A nanobody on the helical face of a Sel1 repeat protein

The surface this nanobody covers, on a Sel1 repeat family protein from Thiothrix, is mostly helical and rich in aromatic side chains, with asparagines and glutamates among the rings.

The target sequence is: MSKFPLLAFLVVFSVSANESPPTSPVPTPTNEIILDLQSEDPYVQNNLGWKYESGNGVPRNDSEAVKWFRKSAEQGNPYGQFNLGWMYENGRGIPHDLTQARQWYQRAATQGLGYAQEAMLRLGQQ

The starting nanobody is: QVQLVESGGGLVQAGGSLRLSCVVSGSISDDDAMGWYRQAPGKQRELVAAILGYGRTIYVDSVKGRFTISKDNAKKTVYLQMNSLKPEDTADYFCNLEYGLLPDDSVWGQGTQVTVSS

The two are predicted to dock like this:
């Protein structure tokens, strides 16, 4: 049973490998997602978070978006930090928590990200 | 080499409307972030509105309900619809593009002047 889950990974590959364009080389969203899932690049991780948050190429899943934004944020990507803060502020995929939102926004703002600087001002007014 | 060209600025009376456009010379995608900033004389450049990822928008409080940002990837254009304009909105307006949300790859336009007379 435990070794079968590793072989069942072939089912996932079979689905993603089934997307072949008939007339143009347009990669399927499933293939892009599988490559993105393997990446350690914090900017790829942030973009994967966006795809889950919006439902682009995968069913929308805010909890998955948070996981990928966090991976990006913990590697110091200011956009990942901003996005994780935004998920906390709005209670999407993670319980609403303005203290965590401000902490993540502050890290991104310290790196000069204007979106995060605006968020800090807005939250300071509340 | 990507270039941003703003247009649509001008002189307008308070309460009026303007639509700013920013045309990108390169490709844009759903995961590129685009925004509008403004700089009044003698002041720092400040965020006005941004459209991030797959449609998430940000507005500074002073423009909420009055300004709308939108993006048309097919036309390679980001728009700022500015309604109910106030003299405080007078500034140079700049378009910004963040490729893949990479801070060191941001691109700025030359700006378009908006003047709102009382």
């Amino acid at each position: 049973m435990s070794k079968f889950p590793l072989l069942a990974f072939l089912v996932v590959f079979s689905v993603s490998a089934n997307e072949s364009p008939p007339t143009s080389p347009v990669p399927t969203p499933t293939n892009e997602i599988i490559l993105d899932l393997q990446s350690e690049d914090p900017y790829v991780q942030n973009n994967l978070g966006w795809k889950y948050e919006s439902g682009n190429g995968v069913p929308r899943n805010d909890s998955e978006a948070v996981k990928w934004f966090r991976k990006s944020a913990e590697q110091g990507n200011p956009y990942g930090q901003f996005n994780l803060g935004w998920m906390y502020e709005n209670g999407r995929g993670i319980p609403h928590d303005l203290t965590q939102a401000r902490q993540w926004y502050q890290r991104a703002a310290t790196q000069g990200l204007g979106y995060a600087q605006e968020a800090m001002l807005r939250l300071g007014q509340q | 080499q990507v270039q941003l060209v703003e247009s649509g600025g001008g002189l307008v009376q308070a309460g009026g409307s303007l639509r700013l456009s920013c045309v990108v010379s390169g490709s844009i995608s759903d995961d590129d972030a685009m925004g509008w900033y403004r700089q009044a004389p003698g002041k720092q450049r400040e965020l006005v509105a941004a459209i991030l990822g797959y449609g998430r928008t940000i507005y500074v409080d002073s423009v909420k309900g009055r300004f709308t940002i939108s993006k048309d990837n097919a036309k390679k254009t980001v728009y700022l619809q500015m309604n109910s304009l106030k003299p405080e909105d007078t500034a140079d307006y700049f378009c910004n593009l963040e490729y893949g949300l990479l801070p060191d790859d941001s691109v700025w336009g030359q700006g378009t002047q908006v003047t709102v007379s009382s």

Residues are numbered sequentially along each chain, without an antibody numbering scheme. Initially, the binder's CDR1 loop meets target Asn47 and Tyr115, CDR2 stretches from the Trp50 region to Tyr115, and CDR3 lies against Tyr43 and Tyr79. All structures and effects on binding here are computed, not measured. Each variant is built from and compared with the best design so far, called the reference.

What happens when binder Tyr99 goes to Pro and Leu101 to Phe? Both sit in CDR3, where Tyr99 has no steady target contact and Leu101 rests on target Tyr79. The pair is predicted to boost binding and becomes the reference. Phe101 reaches target Trp50 as well as Tyr79, while Pro99 has no consistent partner. The broader ring may suit these aromatic neighbours, and proline may stiffen the loop, but their effects cannot be separated.

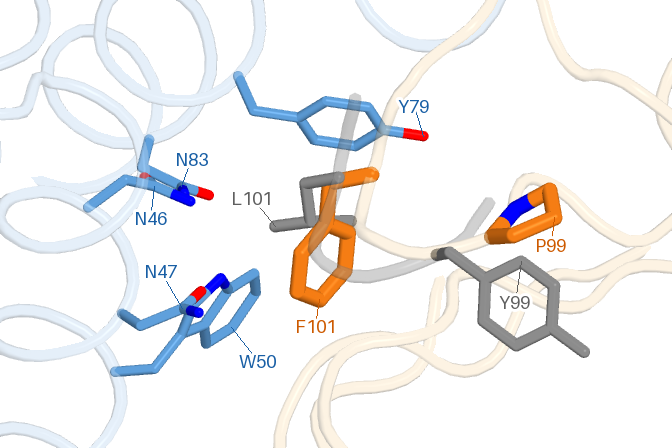
Binder Leu101 to Phe and Tyr99 to Pro, with old side chains gray, new ones orange, and target residues including Trp50 and Tyr79 blue. These views use one predicted model apiece and draw its polar contacts as dashes; a bond that most other predictions lack is treated as absent in the text.

How about Gly53 to Phe, Tyr54 to Lys and Phe101 to Ser? In the binder's CDR2, Gly53 grazes target Trp50, and Tyr54 lies across target Trp50, Lys51, Ser54 and Asn56. Binder Phe101 touches Trp50 and Tyr79. The result is a large predicted loss. No reliable bound arrangement emerges, so contacts cannot explain it, though removing rings beside Trp50 is a plausible cost.

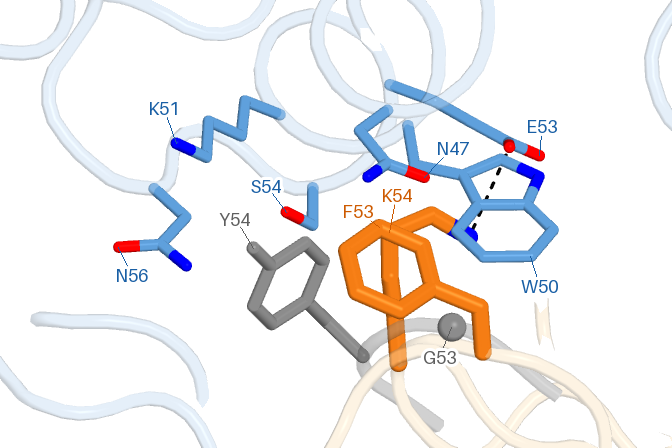
Binder Tyr54 to Lys and Gly53 to Phe, near target Trp50, Lys51, Ser54 and Asn56.

What does Tyr54 to Phe do alone? This removes just the hydroxyl from the binder ring covering target Trp50, Lys51, Ser54 and Asn56. The variant strongly underperforms in silico. Phe54 keeps the other partners but loses Lys51, and binder Ala33 parts from target Tyr79. The hydroxyl may help seat the ring along this polar edge, although no specific hydrogen bond is evident.

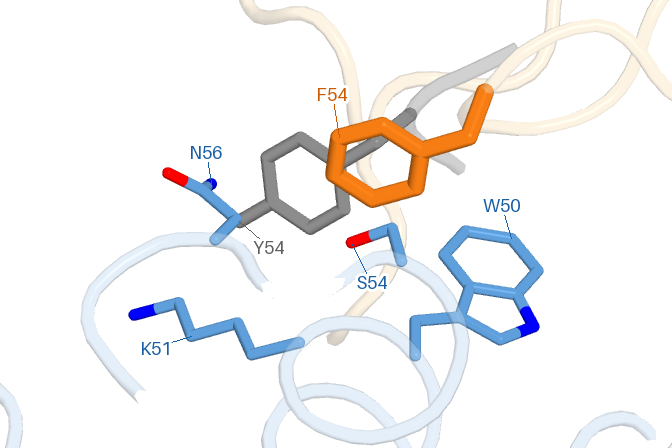
Binder Tyr54 to Phe, beside target Trp50, Lys51, Ser54 and Asn56.

And Ala33 to Asp, in the binder's CDR1? The alanine sits against target Tyr79 and Tyr115. This swap is predicted to be advantageous and is carried forward. Asp33 hydrogen bonds to Tyr115, and pairing a carboxylate with that tyrosine is a likely source of the gain. Elsewhere, binder Leu52 picks up target Phe82 and binder Glu98 meets Leu113, while binder Phe101 leaves Trp50 and Tyr79 for target Val44.

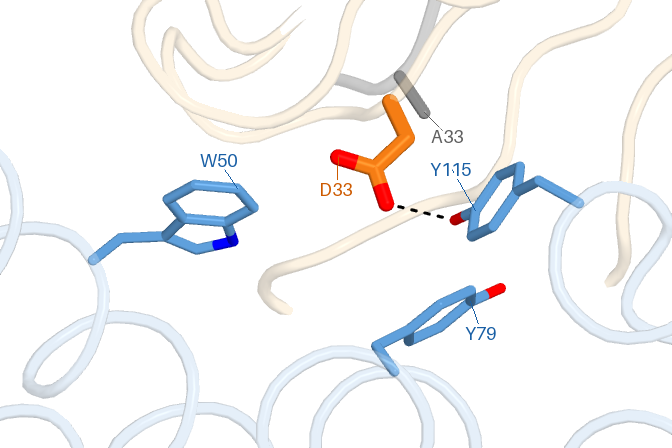
Binder Ala33 to Asp, with target Trp50, Tyr79 and Tyr115.

How does Tyr54 to Phe fare with Asp33 in place? The binder's tyrosine still spans target Trp50, Lys51, Ser54 and Asn56. The swap is predicted to diminish binding, and this time Phe54 retains only Trp50. A loss in both backgrounds strengthens the inference that the polar tip matters along with the ring.

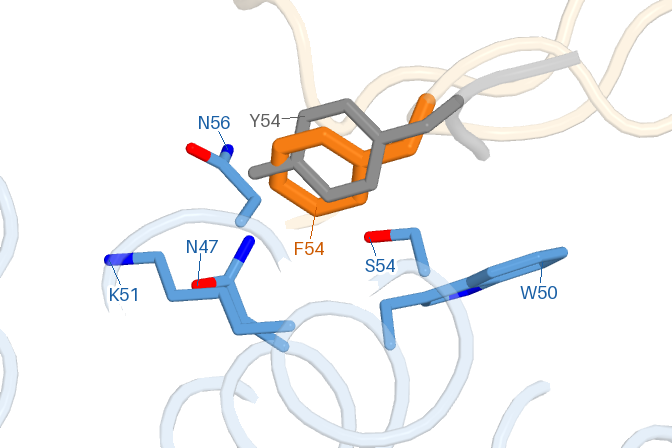
Binder Tyr54 to Phe, among target Asn47, Trp50, Lys51, Ser54 and Asn56.

What comes of combining Asp31 to Val, Leu102 to Tyr and Asp104 to Gly? Binder Asp31, in CDR1, hydrogen bonds to target Asn47. In CDR3, Leu102 brushes target Tyr43 and Asp104 has no lasting contact. The combination gives a predicted gain and becomes the reference. Val31 trades the hydrogen bond for packing against target Trp50, while Tyr102 and Gly104 stay peripheral. A nonpolar group beside the indole is an appealing explanation, but no variant isolates it.

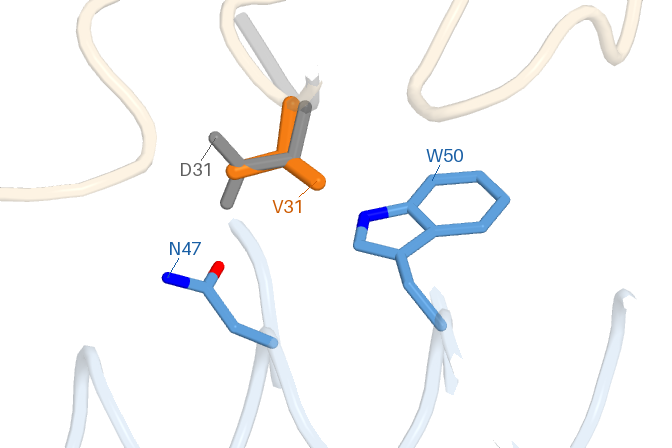
Binder Asp31 to Val near target Asn47 and Trp50, with the old binder laid onto the new pose.

Does Tyr102 to Asp make a difference? This binder tyrosine only skims target Tyr43. The swap is predicted to be harmless, with about the same result, and the reference stays. Asp102 is just as loosely engaged, which may be why exchanging a ring for a charge matters so little.

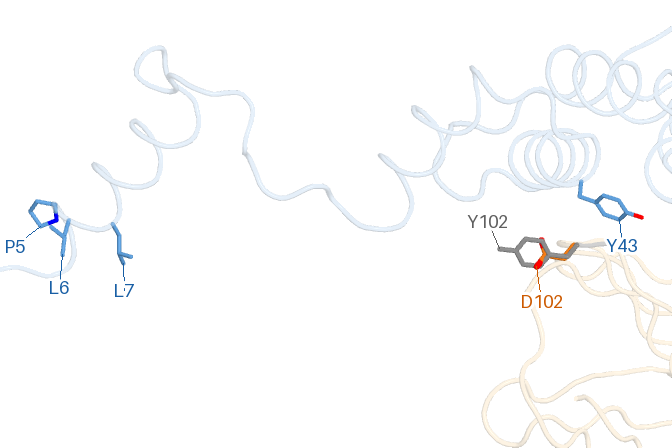
Binder Tyr102 to Asp, with target Pro5, Leu6, Leu7 and Tyr43.

What if the binder takes Gly53 to Thr and Phe101 to Arg? Gly53 is at the fringe of target Trp50, and Phe101 now leans on target Asn47. Together the swaps are predicted to be very damaging. Thr53 packs against Trp50 and hydrogen bonds to it, but Arg101 makes only glancing contact with target Tyr43 and Asn47. Lost ring packing or lost glycine flexibility could be responsible. An added hydrogen bond does not guarantee a better design.

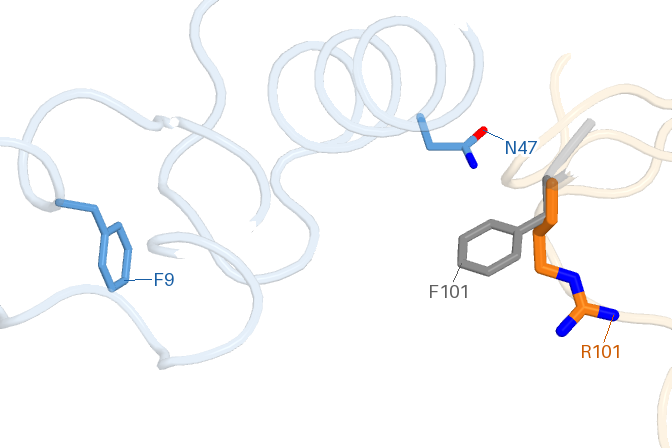
Binder Phe101 to Arg, with target Phe9 and Asn47.

How do Arg56 to Lys, Tyr102 to Ile and Asp105 to Glu work together? Binder Arg56, in CDR2, lies against target Trp50 and Trp86, forms a salt bridge with Glu53 and hydrogen bonds to Asn83. Binder Tyr102 grazes Tyr43, and Asp105 has no regular target partner. The predicted loss is large, and the complex cannot be modelled with confidence. Suspicion falls on position 56, since lysine keeps the charge but lacks arginine's flat, hydrogen-bonding guanidinium group.

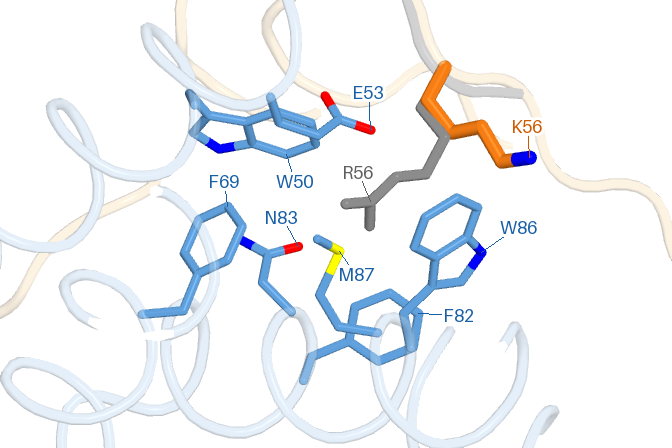
Binder Arg56 to Lys, laid onto the reference pose near target Trp50, Glu53, Asn83 and Trp86.

What about Tyr54 to Asp? A short acid replaces the binder ring that covers target Trp50, Lys51, Ser54 and Asn56. This is predicted to diminish binding sharply. Asp54 still touches Trp50 but sits close to the negative charge of target Glu53. The binder shifts, its Leu52 and Arg56 leave Trp50, and its Asp33 loses the bond to Tyr115. Charge repulsion probably compounds the loss of the ring.

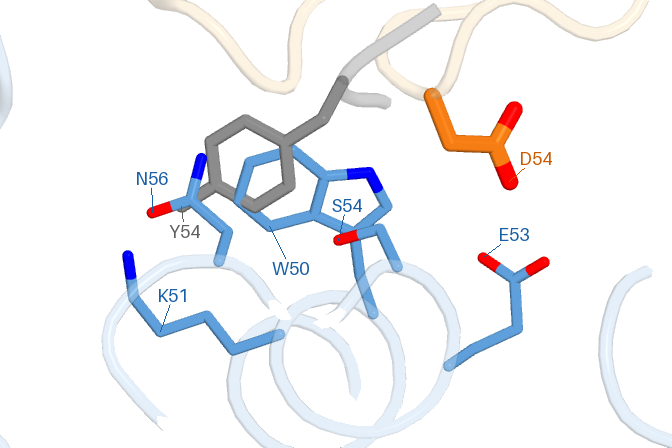
Binder Tyr54 to Asp, beside target Trp50, Lys51, Glu53, Ser54 and Asn56.

Where do Leu52 to Asn, Glu98 to Asn and Tyr102 to Asp lead? Binder Leu52 nestles among target Trp50, Phe82 and Tyr115. Binder Glu98 hydrogen bonds to Tyr79 and touches Leu113, while Tyr102 skims target Tyr43. The variant underperforms badly in silico, with no dependable pose to inspect. Since Asp102 alone is tolerated, the likelier causes are a polar amide in the aromatic cluster, a shorter reach toward Tyr79, or both.

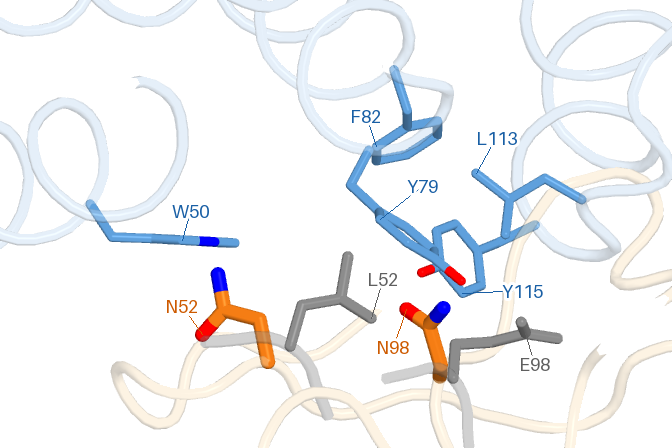
Binder Glu98 to Asn and Leu52 to Asn, laid onto the reference pose near target Trp50, Tyr79, Phe82 and Tyr115.

What is the effect of Tyr102 to Ser? The binder ring has only its faint contact with target Tyr43. The swap is predicted to be tolerated, with no real change, so the reference keeps tyrosine. Ser102 also brushes Tyr43. A backbone hydrogen bond that binder Pro99 makes to target Tyr79 in the reference disappears, suggesting that this bond is dispensable.

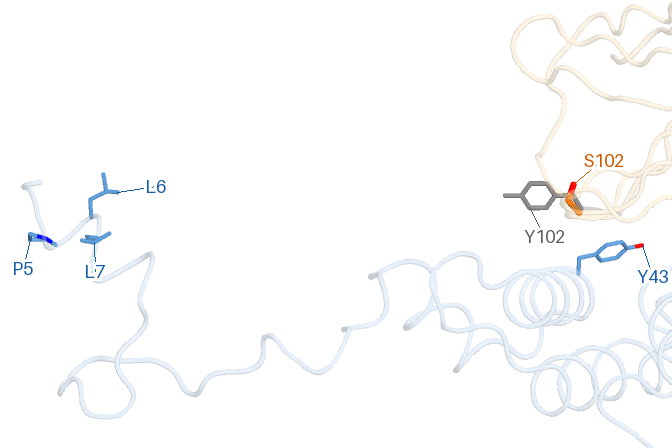
Binder Tyr102 to Ser, with target Pro5, Leu6, Leu7 and Tyr43.

What follows from Asp33 to Glu, Arg56 to Lys and Tyr102 to Ser? Binder Asp33 bonds to target Tyr115, Arg56 engages target Trp50, Glu53, Asn83 and Trp86, and Tyr102 hardly meets target Tyr43. The set is predicted to be very harmful. Glu33 hydrogen bonds to both Trp50 and Tyr115. Lys56 keeps the salt bridge, but loses the Asn83 bond and approaches the positive charge of target Arg92. Charge alone seems insufficient at position 56, although the longer acid at 33 may share the blame.

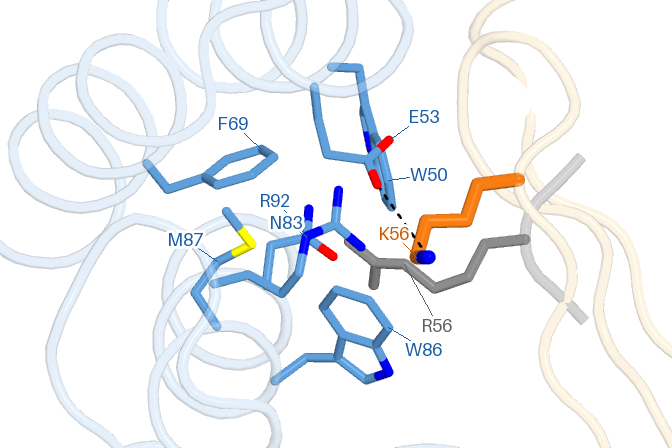
Binder Arg56 to Lys, among target Trp50, Glu53, Asn83, Trp86 and Arg92.

How does the binder respond to Asp33 to Gly, Leu52 to Val and Phe101 to Lys? Asp33 bonds to target Tyr115, Leu52 contacts target Trp50, Phe82 and Tyr115, and Phe101 rests on target Asn47. The answer is a predicted loss. Gly33 lacks the hydrogen bond, Val52 no longer reaches Phe82, and Lys101 scarcely engages. The pose moves, and binder Asp32 forms hydrogen bonds to target Asn46 and Trp50, perhaps compensating in part.

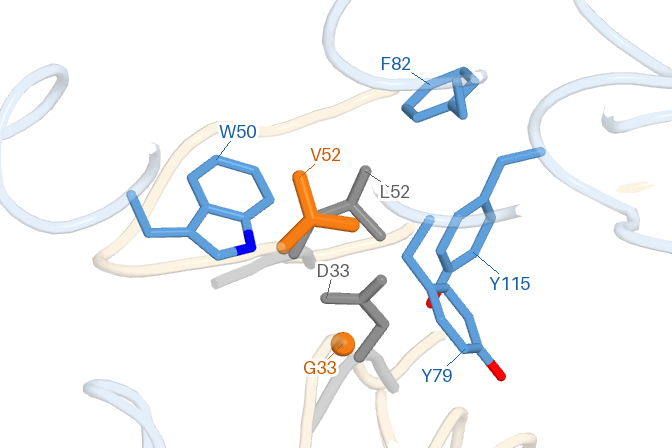
Binder Leu52 to Val and Asp33 to Gly, with target Trp50, Tyr79, Phe82 and Tyr115.

What does Gly100 to Tyr do in CDR3? The binder's glycine lightly touches target Tyr43, Asn46 and Tyr79. The swap is predicted to diminish binding greatly. Yet Tyr100 hydrogen bonds to Asn46 and packs against target Trp50 and Tyr79. Binder Pro99 loses its backbone bond, but that is tolerated in the Ser102 variant, so the contacts explain little. The loop may need a shape that glycine adopts more easily.

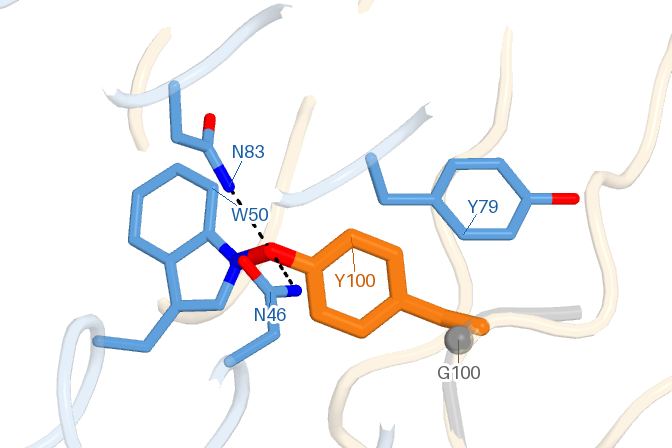
Binder Gly100 to Tyr, near target Asn46, Trp50, Tyr79 and Asn83.

What happens with Asp33 to Ala and Glu98 to Gln? These binder acids hydrogen bond to target Tyr115 and Tyr79, respectively, and Glu98 also touches Leu113. A large predicted loss follows. Ala33 stays against Tyr115, but Gln98 only grazes the tyrosines, both bonds vanish and the binder shifts. The carboxylates may hold it in register, as they generally accept hydrogen bonds more strongly than an amide does.

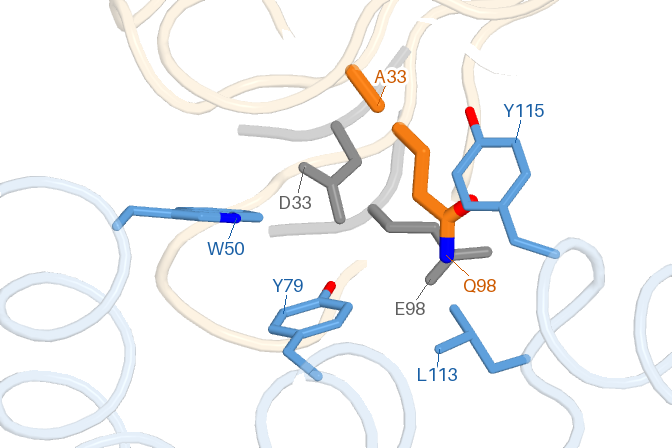
Binder Glu98 to Gln and Asp33 to Ala, with target Trp50, Tyr79, Leu113 and Tyr115.

And Gly53 to Glu, Tyr54 to Ser and Pro99 to Glu? Binder Gly53 brushes target Trp50, Tyr54 covers that ring and its polar neighbours, and the Pro99 backbone bonds to target Tyr79. This variant is predicted to be highly damaging. The binder's new Glu53 and Ser54 both touch Trp50, but the contacts with target Lys51, Ser54 and Asn56 are gone, and Glu99 makes little contact. As the pose shifts, binder Leu52 and Arg56 leave Trp50. The same happens with Asp54, suggesting that the ring helps position CDR2.

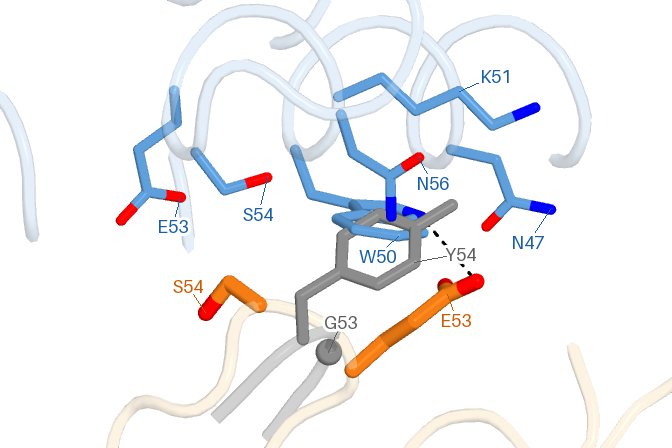
Binder Tyr54 to Ser and Gly53 to Glu, near target Trp50, Lys51, Glu53, Ser54 and Asn56.

The best design overall carries Asp31 to Val, Ala33 to Asp, Tyr99 to Pro, Leu101 to Phe, Leu102 to Tyr and Asp104 to Gly. It far outperforms the starting nanobody in silico, and its interface is predicted with confidence.

Its sequence is: QVQLVESGGGLVQAGGSLRLSCVVSGSISDVDDMGWYRQAPGKQRELVAAILGYGRTIYVDSVKGRFTISKDNAKKTVYLQMNSLKPEDTADYFCNLEPGFYPGDSVWGQGTQVTVSS

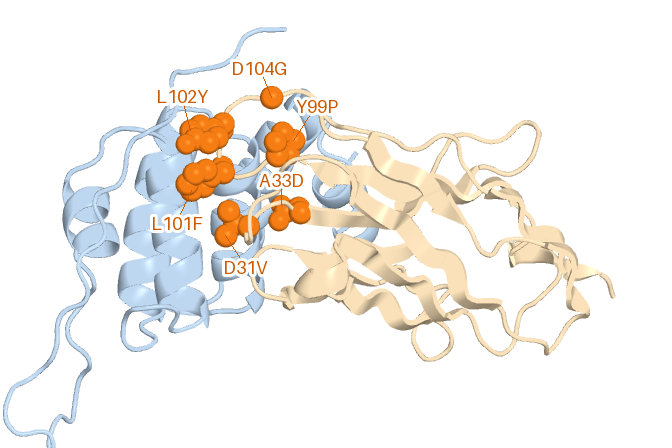
The final complex, with the target pale blue, the binder pale orange and side chains that differ from the start as orange spheres.

The predictions favor a binder that covers the target's aromatic rings while satisfying nearby polar groups. In CDR2, that means Tyr54, hydroxyl included, over target Trp50 and its polar edge, and Arg56 against target Trp50 and Trp86, reaching Glu53 and Asn83. Nonpolar Leu52 fits among target Trp50, Phe82 and Tyr115. Acids at binder positions 33 and 98 pair with target Tyr115 and Tyr79, and binder Val31 and Phe101 add packing. Of these preferences, only Tyr54 and Asp33 rest on single swaps, while the others are inferred from combinations.

Binder position 102 appears permissive, accepting Tyr, Asp or Ser. The predictions argue against an acid at binder position 54, close to target Glu53, and against a bulky ring in place of Gly100. With less certainty, because the swaps come in groups, they also disfavor replacing binder Gly53, substituting lysine for Arg56, neutralizing Glu98, or putting a polar or positively charged side chain at 101.